# Editing a nanobody against the Rieske subunit of cytochrome bc1

The target is the Rieske iron-sulfur subunit of the cytochrome bc1 complex from Dermacoccus.

Target sequence: MSDLQAQFTRRSAMTATIAVAGTGMLAACGGGDDEASTKSVDAAIDASKVSVGSGFVDRGNSIVVTQPTKGTFKAFTSVCPHQGCQVGEVTDKAIVCPCHGSRFDPMTGAVLAGPADKPLAEKKVEVKGSQLHVTG

Starting nanobody (both chains are numbered sequentially): QVQLQESGGGLVQPGGSLRLSCIASGRTSNIYVMGWFRQVPGKERTFVSGIRLIDDLTYYVNSVKGRFTISRDRAKNTVYLQMNSLKPEDTAVYYCAAYDVSDKKNYWGQGTQVTVSS

Modelled complex:
Amino acid sequence: MSDLQAQFTRRSAMTATIAVAGTGMLAACGGGDDEASTKSVDAAIDASKVSVGSGFVDRGNSIVVTQPTKGTFKAFTSVCPHQGCQVGEVTDKAIVCPCHGSRFDPMTGAVLAGPADKPLAEKKVEVKGSQLHVTG
Amino acid sequence: QVQLQESGGGLVQPGGSLRLSCIASGRTSNIYVMGWFRQVPGKERTFVSGIRLIDDLTYYVNSVKGRFTISRDRAKNTVYLQMNSLKPEDTAVYYCAAYDVSDKKNYWGQGTQVTVSS
Repeated sequence: MSDLQAQFTRRSAMTATIAVAGTGMLAACGGGDDEASTKSVDAAIDASKVSVGSGFVDRGNSIVVTQPTKGTFKAFTSVCPHQGCQVGEVTDKAIVCPCHGSRFDPMTGAVLAGPADKPLAEKKVEVKGSQLHVTG
Repeated sequence: QVQLQESGGGLVQPGGSLRLSCIASGRTSNIYVMGWFRQVPGKERTFVSGIRLIDDLTYYVNSVKGRFTISRDRAKNTVYLQMNSLKPEDTAVYYCAAYDVSDKKNYWGQGTQVTVSS
């Protein structure tokens, strides 16, 4: 069973409205984002933003990218499974959610400390030159 | 699959001690983190302590630091929670949890009751 996103990704309302030049025009069909069926991200992040033993949270794409050891990059959802806050800080020991203090392992996304009791979902990351391409 | 069995719960007076045990069985070779959560009826389950098995790095919720100690016995696939200086607010069902990196799932035991009352 696959969880494929339709052609209308996170930019679908804006893509359709890009063909429409008006600034006051939200999509004619409704005010919501295309949250329904999309679970994918396709983001490029400057690798220099992700220090060894640390990470970078891309809030716009709801991802966190870590470099637990030199040359090893990992990516996860930045949405904490406890109550949906975004994680904020990445240290050599943990990805930290600021709302209630959940901590996740930077290599695996495993819960290290609650209140979260589910891991951060993994995303794929590829190194392409000076950029990291995060998908998934 | 991973199965977890807790033991060591019971009734104890304030200031007393208990040691909880959690034995892991089944396919245990990919367990990465083990730990303890607790739940009071009507409230969500909350984190108590955890141990990362590759390096024994430990974590504690602030309310138990200095009173509870998590440890493990690699040969017996067992994690322990030594609970000292117990308080009435420690009363809960304590659940063992294990995270398996190969299937990316948490596994849970059935829980063991700890009751601290005079």

Every structure and change in binding here comes from computation, not measurement.

## 1. G50F

Once G50F is in the sequence, predicted affinity is far lower, so the starting design stays. The binder's G50, in CDR2, only grazes target L112, and with phenylalanine there the complex can no longer be modelled reliably. Binder residues F47, R52 and Y59 already surround L112, so there may be no room for another ring.

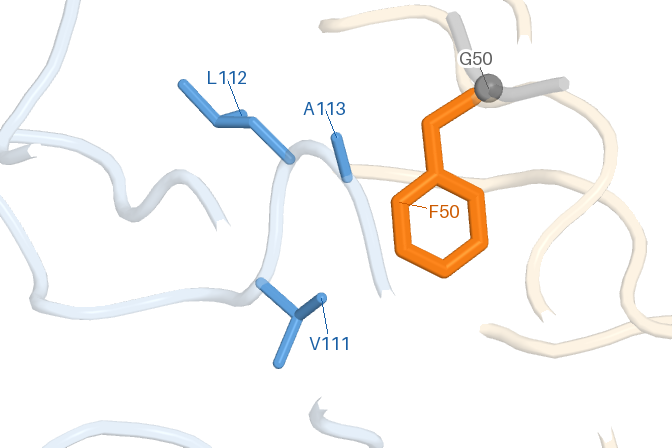
G50F near target V111, L112 and A113, with the old residue in gray, the new one in orange and the target in blue. In every panel, a dashed line is a polar contact in that particular model; the description keeps to bonds found in a majority of the models.

## 2. Y59F

Relative to the starting design, Y59F seems to favor complex formation in the model. The binder's Y59, in CDR2, rests on target L112 and A113. Phenylalanine keeps that nonpolar contact and also reaches target R103, while binder L57 settles against target K93. Losing the hydroxyl may let the loop sit a little closer. This becomes the best design so far.

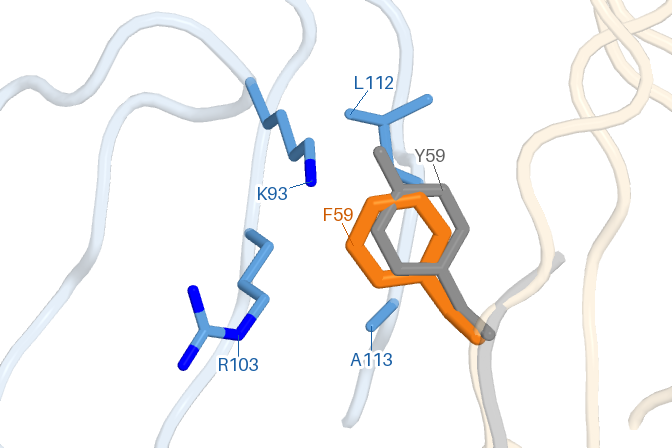
Y59F with target K93, R103, L112 and A113.

## 3. F59G and V101P

The short version for F59G with V101P: likely much worse binding. No dependable placement emerges, and both edits are dropped. Glycine removes the binder ring that covers target R103, L112 and A113. Proline constrains the CDR3 backbone where valine touches target T108. Either could be responsible.

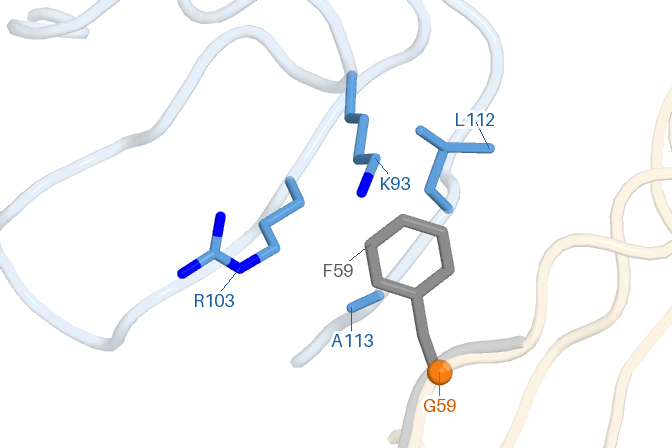
F59G, with the variant laid onto the earlier pose, beside target K93, R103, L112 and A113.

## 4. Y32L

So, the Y32L variant versus the best design so far: the variant is predicted to bind far more weakly. The binder's Y32, in CDR1, hydrogen-bonds to target D105 and lies against both D105 and T108. With leucine, the model finds no convincing complex. A purely hydrocarbon side chain probably suits this polar patch poorly, and tyrosine stays.

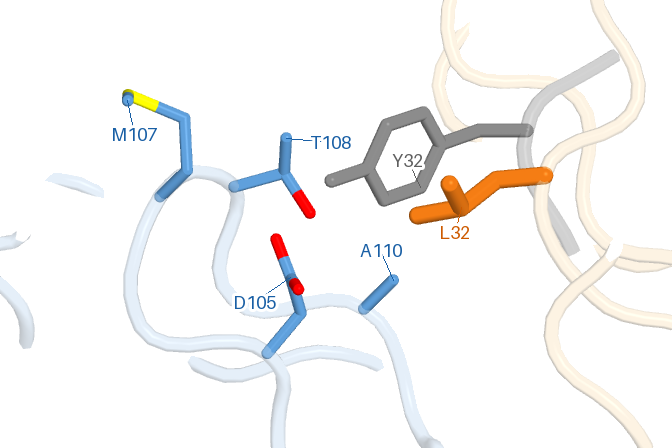
Y32L with target D105, M107, T108 and A110.

## 5. Y32D

If the binder is given Y32D, it will likely bind the target better. Aspartate gives up tyrosine's hydrogen bond to target D105 but makes one to target T108, which it still touches. It also brings a negative charge close to D105, normally a cost. The short polar side chain apparently fits well enough to offset that, and the edit is carried forward.

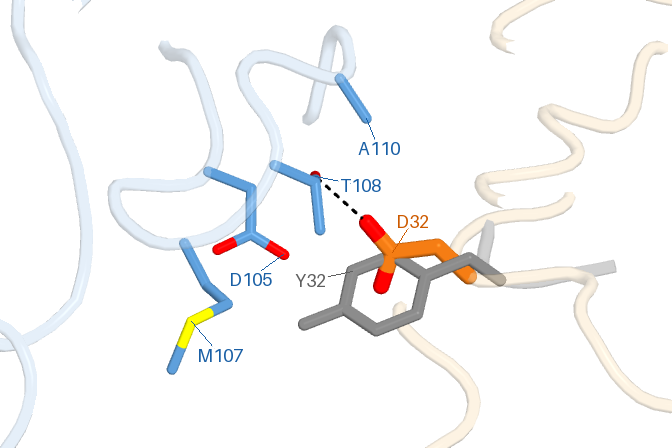
Y32D with target D105, M107, T108 and A110.

## 6. K104T

If the binder is edited by K104T, it is expected to bind less strongly. Its K104, in CDR3, forms a salt bridge with target E122, whereas threonine only brushes target P119. Threonine is uncharged and seems too short to offer anything in exchange, so lysine remains.

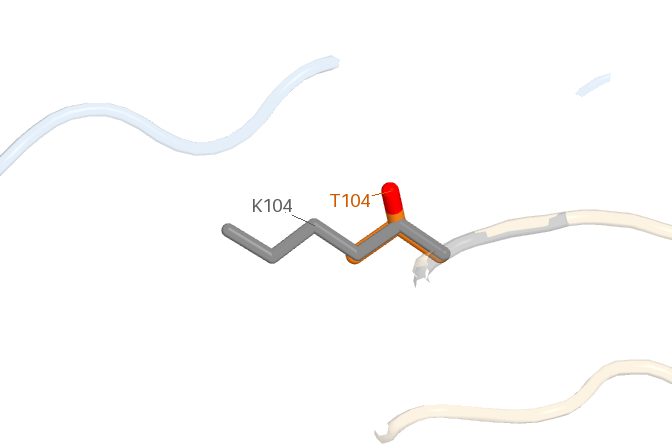
K104T, with the old binder laid onto the new pose and no target residue near enough to draw.

## 7. D32Y and Y99F

Once D32Y and Y99F are in the sequence, predicted affinity is lower, and neither is kept. Binder position 32 regains its hydrogen bond to target D105 and loses the one to T108. In CDR3, phenylalanine at 99 touches target A110 and P119 just as tyrosine does. Undoing candidate 5 is the natural suspect, though this pair alone cannot establish that.

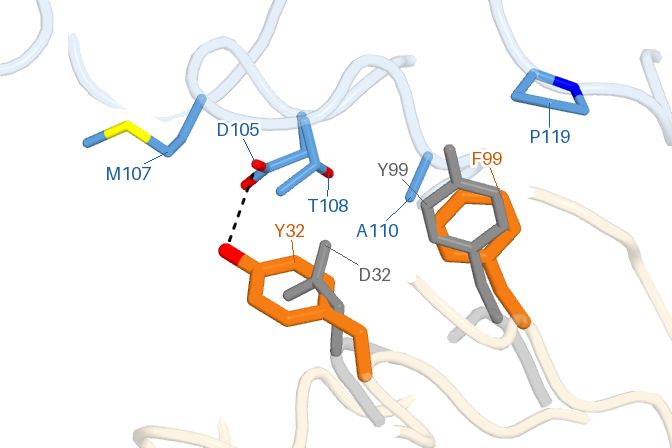
D32Y and Y99F with target D105, M107, T108, A110 and P119.

## 8. F59Y

Relative to the best design so far, F59Y seems to favor the modelled complex, and it is adopted. Both rings contact target R103, L112 and A113. The visible change is elsewhere: the binder's framework residue R45 recovers a salt bridge with target D117 that the starting design also has.

This reverses candidate 2, now with aspartate at binder position 32. The local contacts don't explain the switch, so neither ring can be called generally preferable.

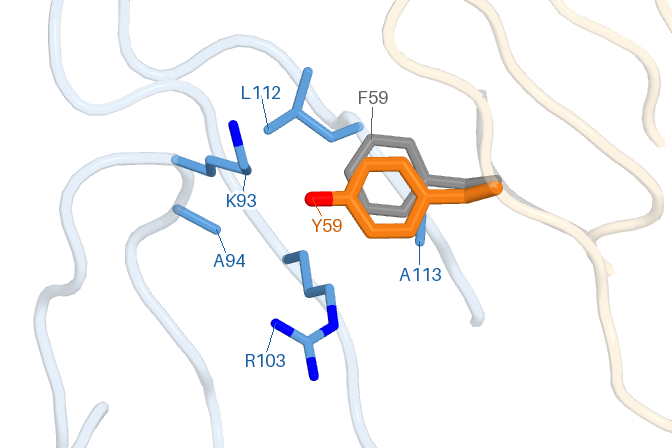
F59Y with target K93, A94, R103, L112 and A113.

## 9. Y99F

The short version for Y99F by itself: likely no real change in binding. Either ring on the binder lies against target A110 and P119, both nonpolar, which suggests that the hydroxyl adds little. The best design so far keeps its tyrosine. The result also strengthens the suspicion that D32Y causes the loss in candidate 7.

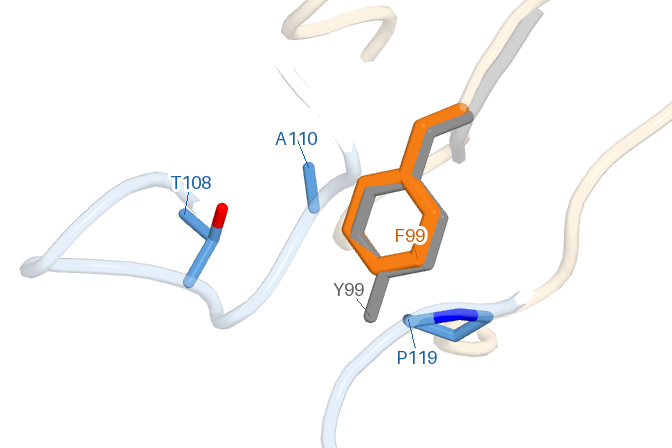
Y99F with target T108, A110 and P119.

## 10. Y99D

So, Y99D versus the best design so far: the variant is predicted to bind much more weakly and is set aside. It has no trustworthy position on the target. Aspartate removes the binder's ring from target A110 and P119 and offers them a charge instead. Together with candidate 9, this points to the ring as the useful part of residue 99.

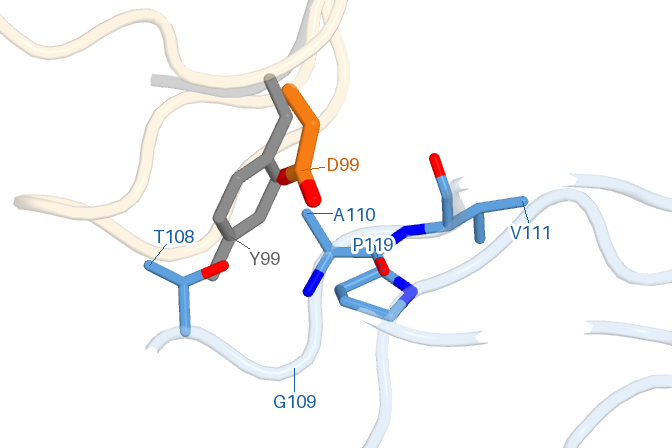
Y99D, with the variant laid onto the earlier pose, beside target T108, G109, A110, V111 and P119.

## 11. L57I

If the binder is given L57I, it will likely bind far worse. Its L57, in CDR2, leans on target K93, while isoleucine makes no lasting contact with the target. The two are isomers, but isoleucine branches closer to the backbone, which may alter its reach or the shape of the loop. The lost contact alone hardly explains so large a drop. Leucine stays.

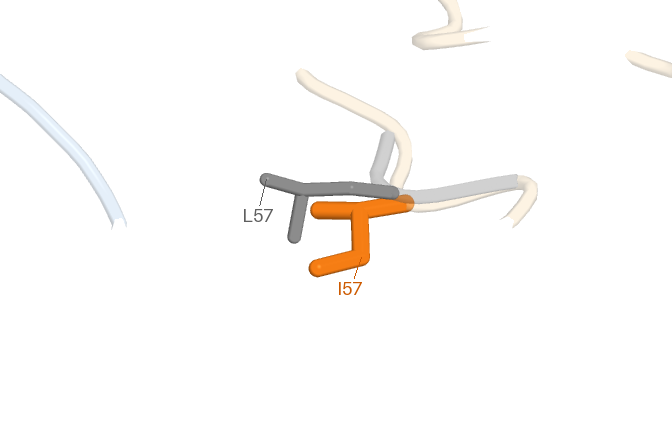
L57I, with the old binder laid onto the new pose and no target residue within drawing range.

## 12. D32E and L57M

If the binder is edited by D32E and L57M, it is expected to bind much less strongly. The model cannot settle on a complex, and the pair is discarded. Glutamate lengthens the acidic side chain, which could break the hydrogen bond to target T108 or push the charge nearer target D105. Methionine replaces the leucine against target K93 with a more flexible chain. Their effects cannot be separated here.

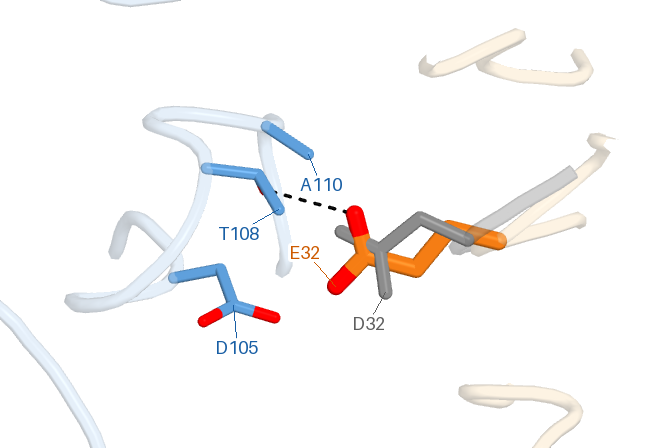
D32E with target D105, T108 and A110.

## 13. R52K

Once R52K is in the sequence, predicted affinity is far lower. The binder's R52, in CDR2, forms a salt bridge with target D105 and lies against target L112. Lysine keeps the positive charge, yet yields no reliable complex. Arginine's longer reach and flat, hydrogen-bonding tip probably matter as well as its charge, and it is retained.

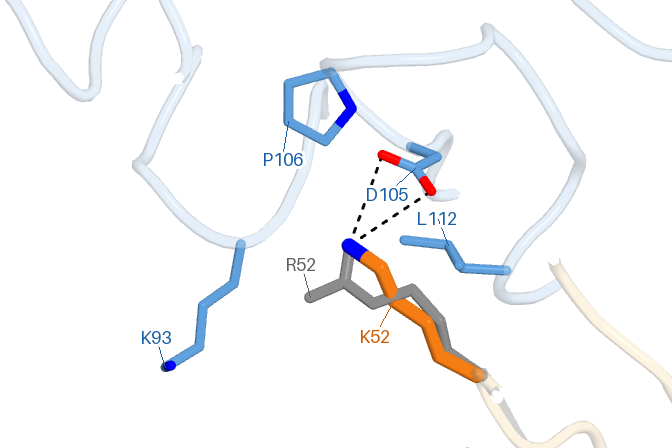
R52K with target K93, D105, P106 and L112.

## 14. Y99F and K104H

Relative to the best design so far, Y99F with K104H seems to favor complex formation in the prediction, and both edits are carried forward. The binder's F99 keeps the contacts with target A110 and P119. Histidine at 104 gives up the salt bridge, but its ring lies against target P119 and E122 and hydrogen-bonds to the backbone of target L120.

Y99F alone makes little difference to this same design in candidate 9, so the gain probably comes from histidine. A close-fitting ring with a backbone hydrogen bond can plausibly outweigh a flexible charge pair.

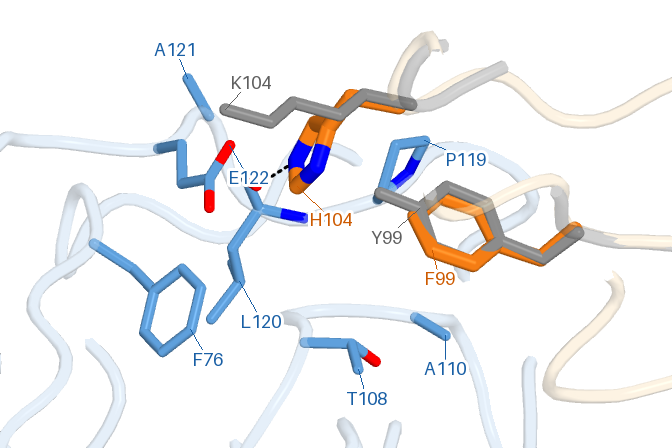
K104H and Y99F with target F76, T108, A110, P119, L120, A121 and E122.

## 15. Y59F and N106S

The short version for Y59F with N106S: likely much worse binding, so neither is adopted. The binder's ring at 59 still meets target R103, L112 and A113. In CDR3, N106 hydrogen-bonds to the backbone of target D117, whereas the shorter serine merely skims target D117, K118 and P119. That lost bond is a plausible cause, but phenylalanine also trails tyrosine in candidate 8, so both edits may contribute.

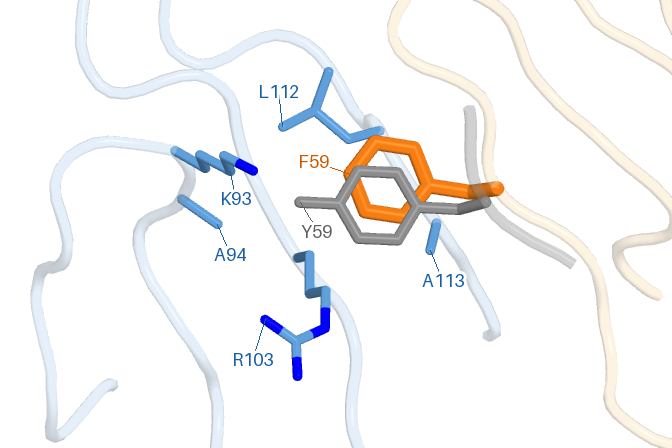
Y59F with target K93, A94, R103, L112 and A113.

## 16. H104N

So, H104N versus the best design so far: the variant is predicted to bind far more weakly, and no credible complex is found. Asparagine can mimic some of histidine's hydrogen bonding, as with the backbone of target L120, but has no ring to lay against target P119 and E122. Like threonine earlier, it may be too small for this site. The binder keeps H104.

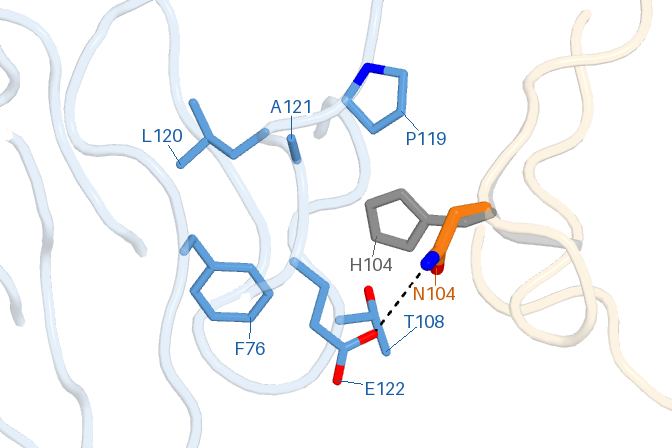
H104N with target F76, T108, P119, L120, A121 and E122.

## 17. D32T

If the binder is given D32T, it will likely bind the target better, and the edit is kept. Threonine has no persistent target contact, so the hydrogen bond to target T108 is gone. So is the negative charge beside target D105. Relieving that repulsion may be worth more than the lost bond, especially since D105 is also the partner of binder R52.

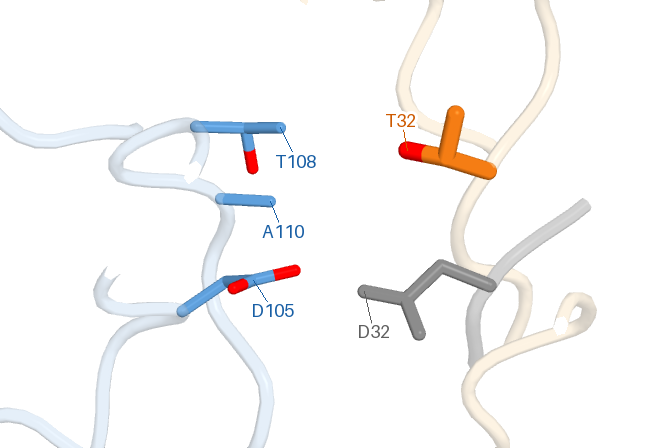
D32T with target D105, T108 and A110.

## 18. R52Y and D103Y

If the binder is edited by R52Y and D103Y, it is expected to bind much less strongly. The complex cannot be modelled with confidence, and both edits are dropped. Tyrosine at 52 cannot form arginine's salt bridge with target D105, while binder D103, in CDR3, has no regular target contact to lose. Candidate 13 makes R52Y the likelier cause, though a bulky residue at 103 could also disturb its loop.

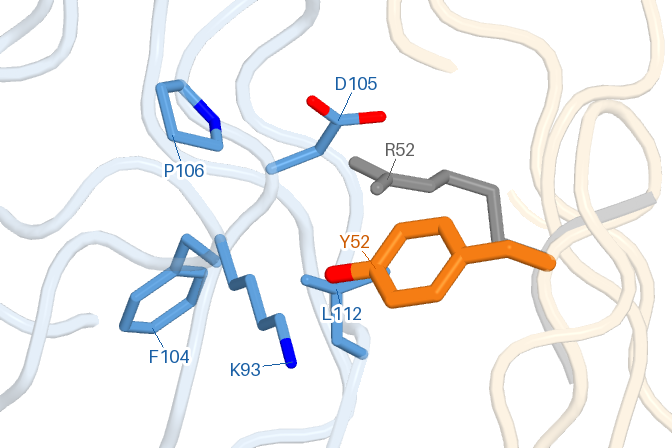
R52Y, with the variant laid onto the earlier pose, beside target K93, F104, D105, P106 and L112.

## What this target wants from a binder

The best design overall is candidate 17, which differs from the start by Y32T, Y99F and K104H. It is predicted to bind far better than the starting design, with a confidently modelled interface.

Final sequence: QVQLQESGGGLVQPGGSLRLSCIASGRTSNITVMGWFRQVPGKERTFVSGIRLIDDLTYYVNSVKGRFTISRDRAKNTVYLQMNSLKPEDTAVYYCAAFDVSDHKNYWGQGTQVTVSS

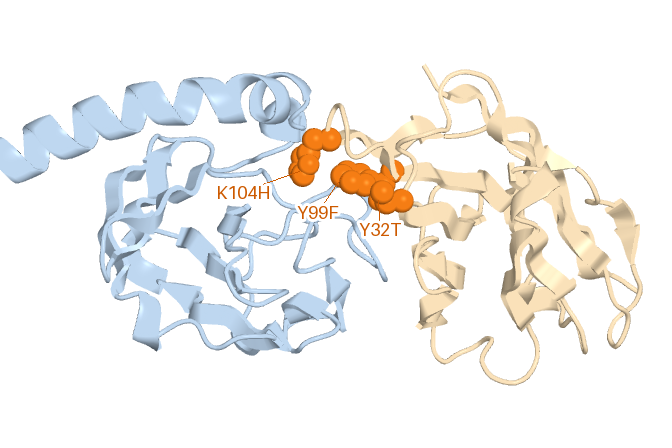
The final complex, with the target in pale blue, the binder in pale orange and the side chains that differ from the start as orange spheres.

The site is made mostly of target loops, mixing nonpolar patches with acidic residues. The predictions favor aromatic rings on the nonpolar patches: tyrosine or phenylalanine at binder position 59 over target R103, L112 and A113, and at 99 over target A110 and P119. In CDR2 they also favor arginine at 52 for target D105, leucine at 57 against target K93, and glycine over a bulky ring at 50.

At binder position 104, histidine does best, combining ring contact with a hydrogen bond to the target backbone. At 32, the predictions favor a small, polar, uncharged side chain, even without direct contact. Binder V101 touches target T108 and N106 bonds to the backbone of target D117, but both are edited only in pairs, so their importance is less certain. The framework contributes too, though it is never varied: F47 covers target L112 through G114, while F37, R45 and W108 gather around target D117.

The predictions argue against removing the ring at binder position 99, placing leucine at 32, or using small polar residues at 104. They also warn against trusting similar chemistry, since R52K and L57I look mild and are both predicted to be very costly.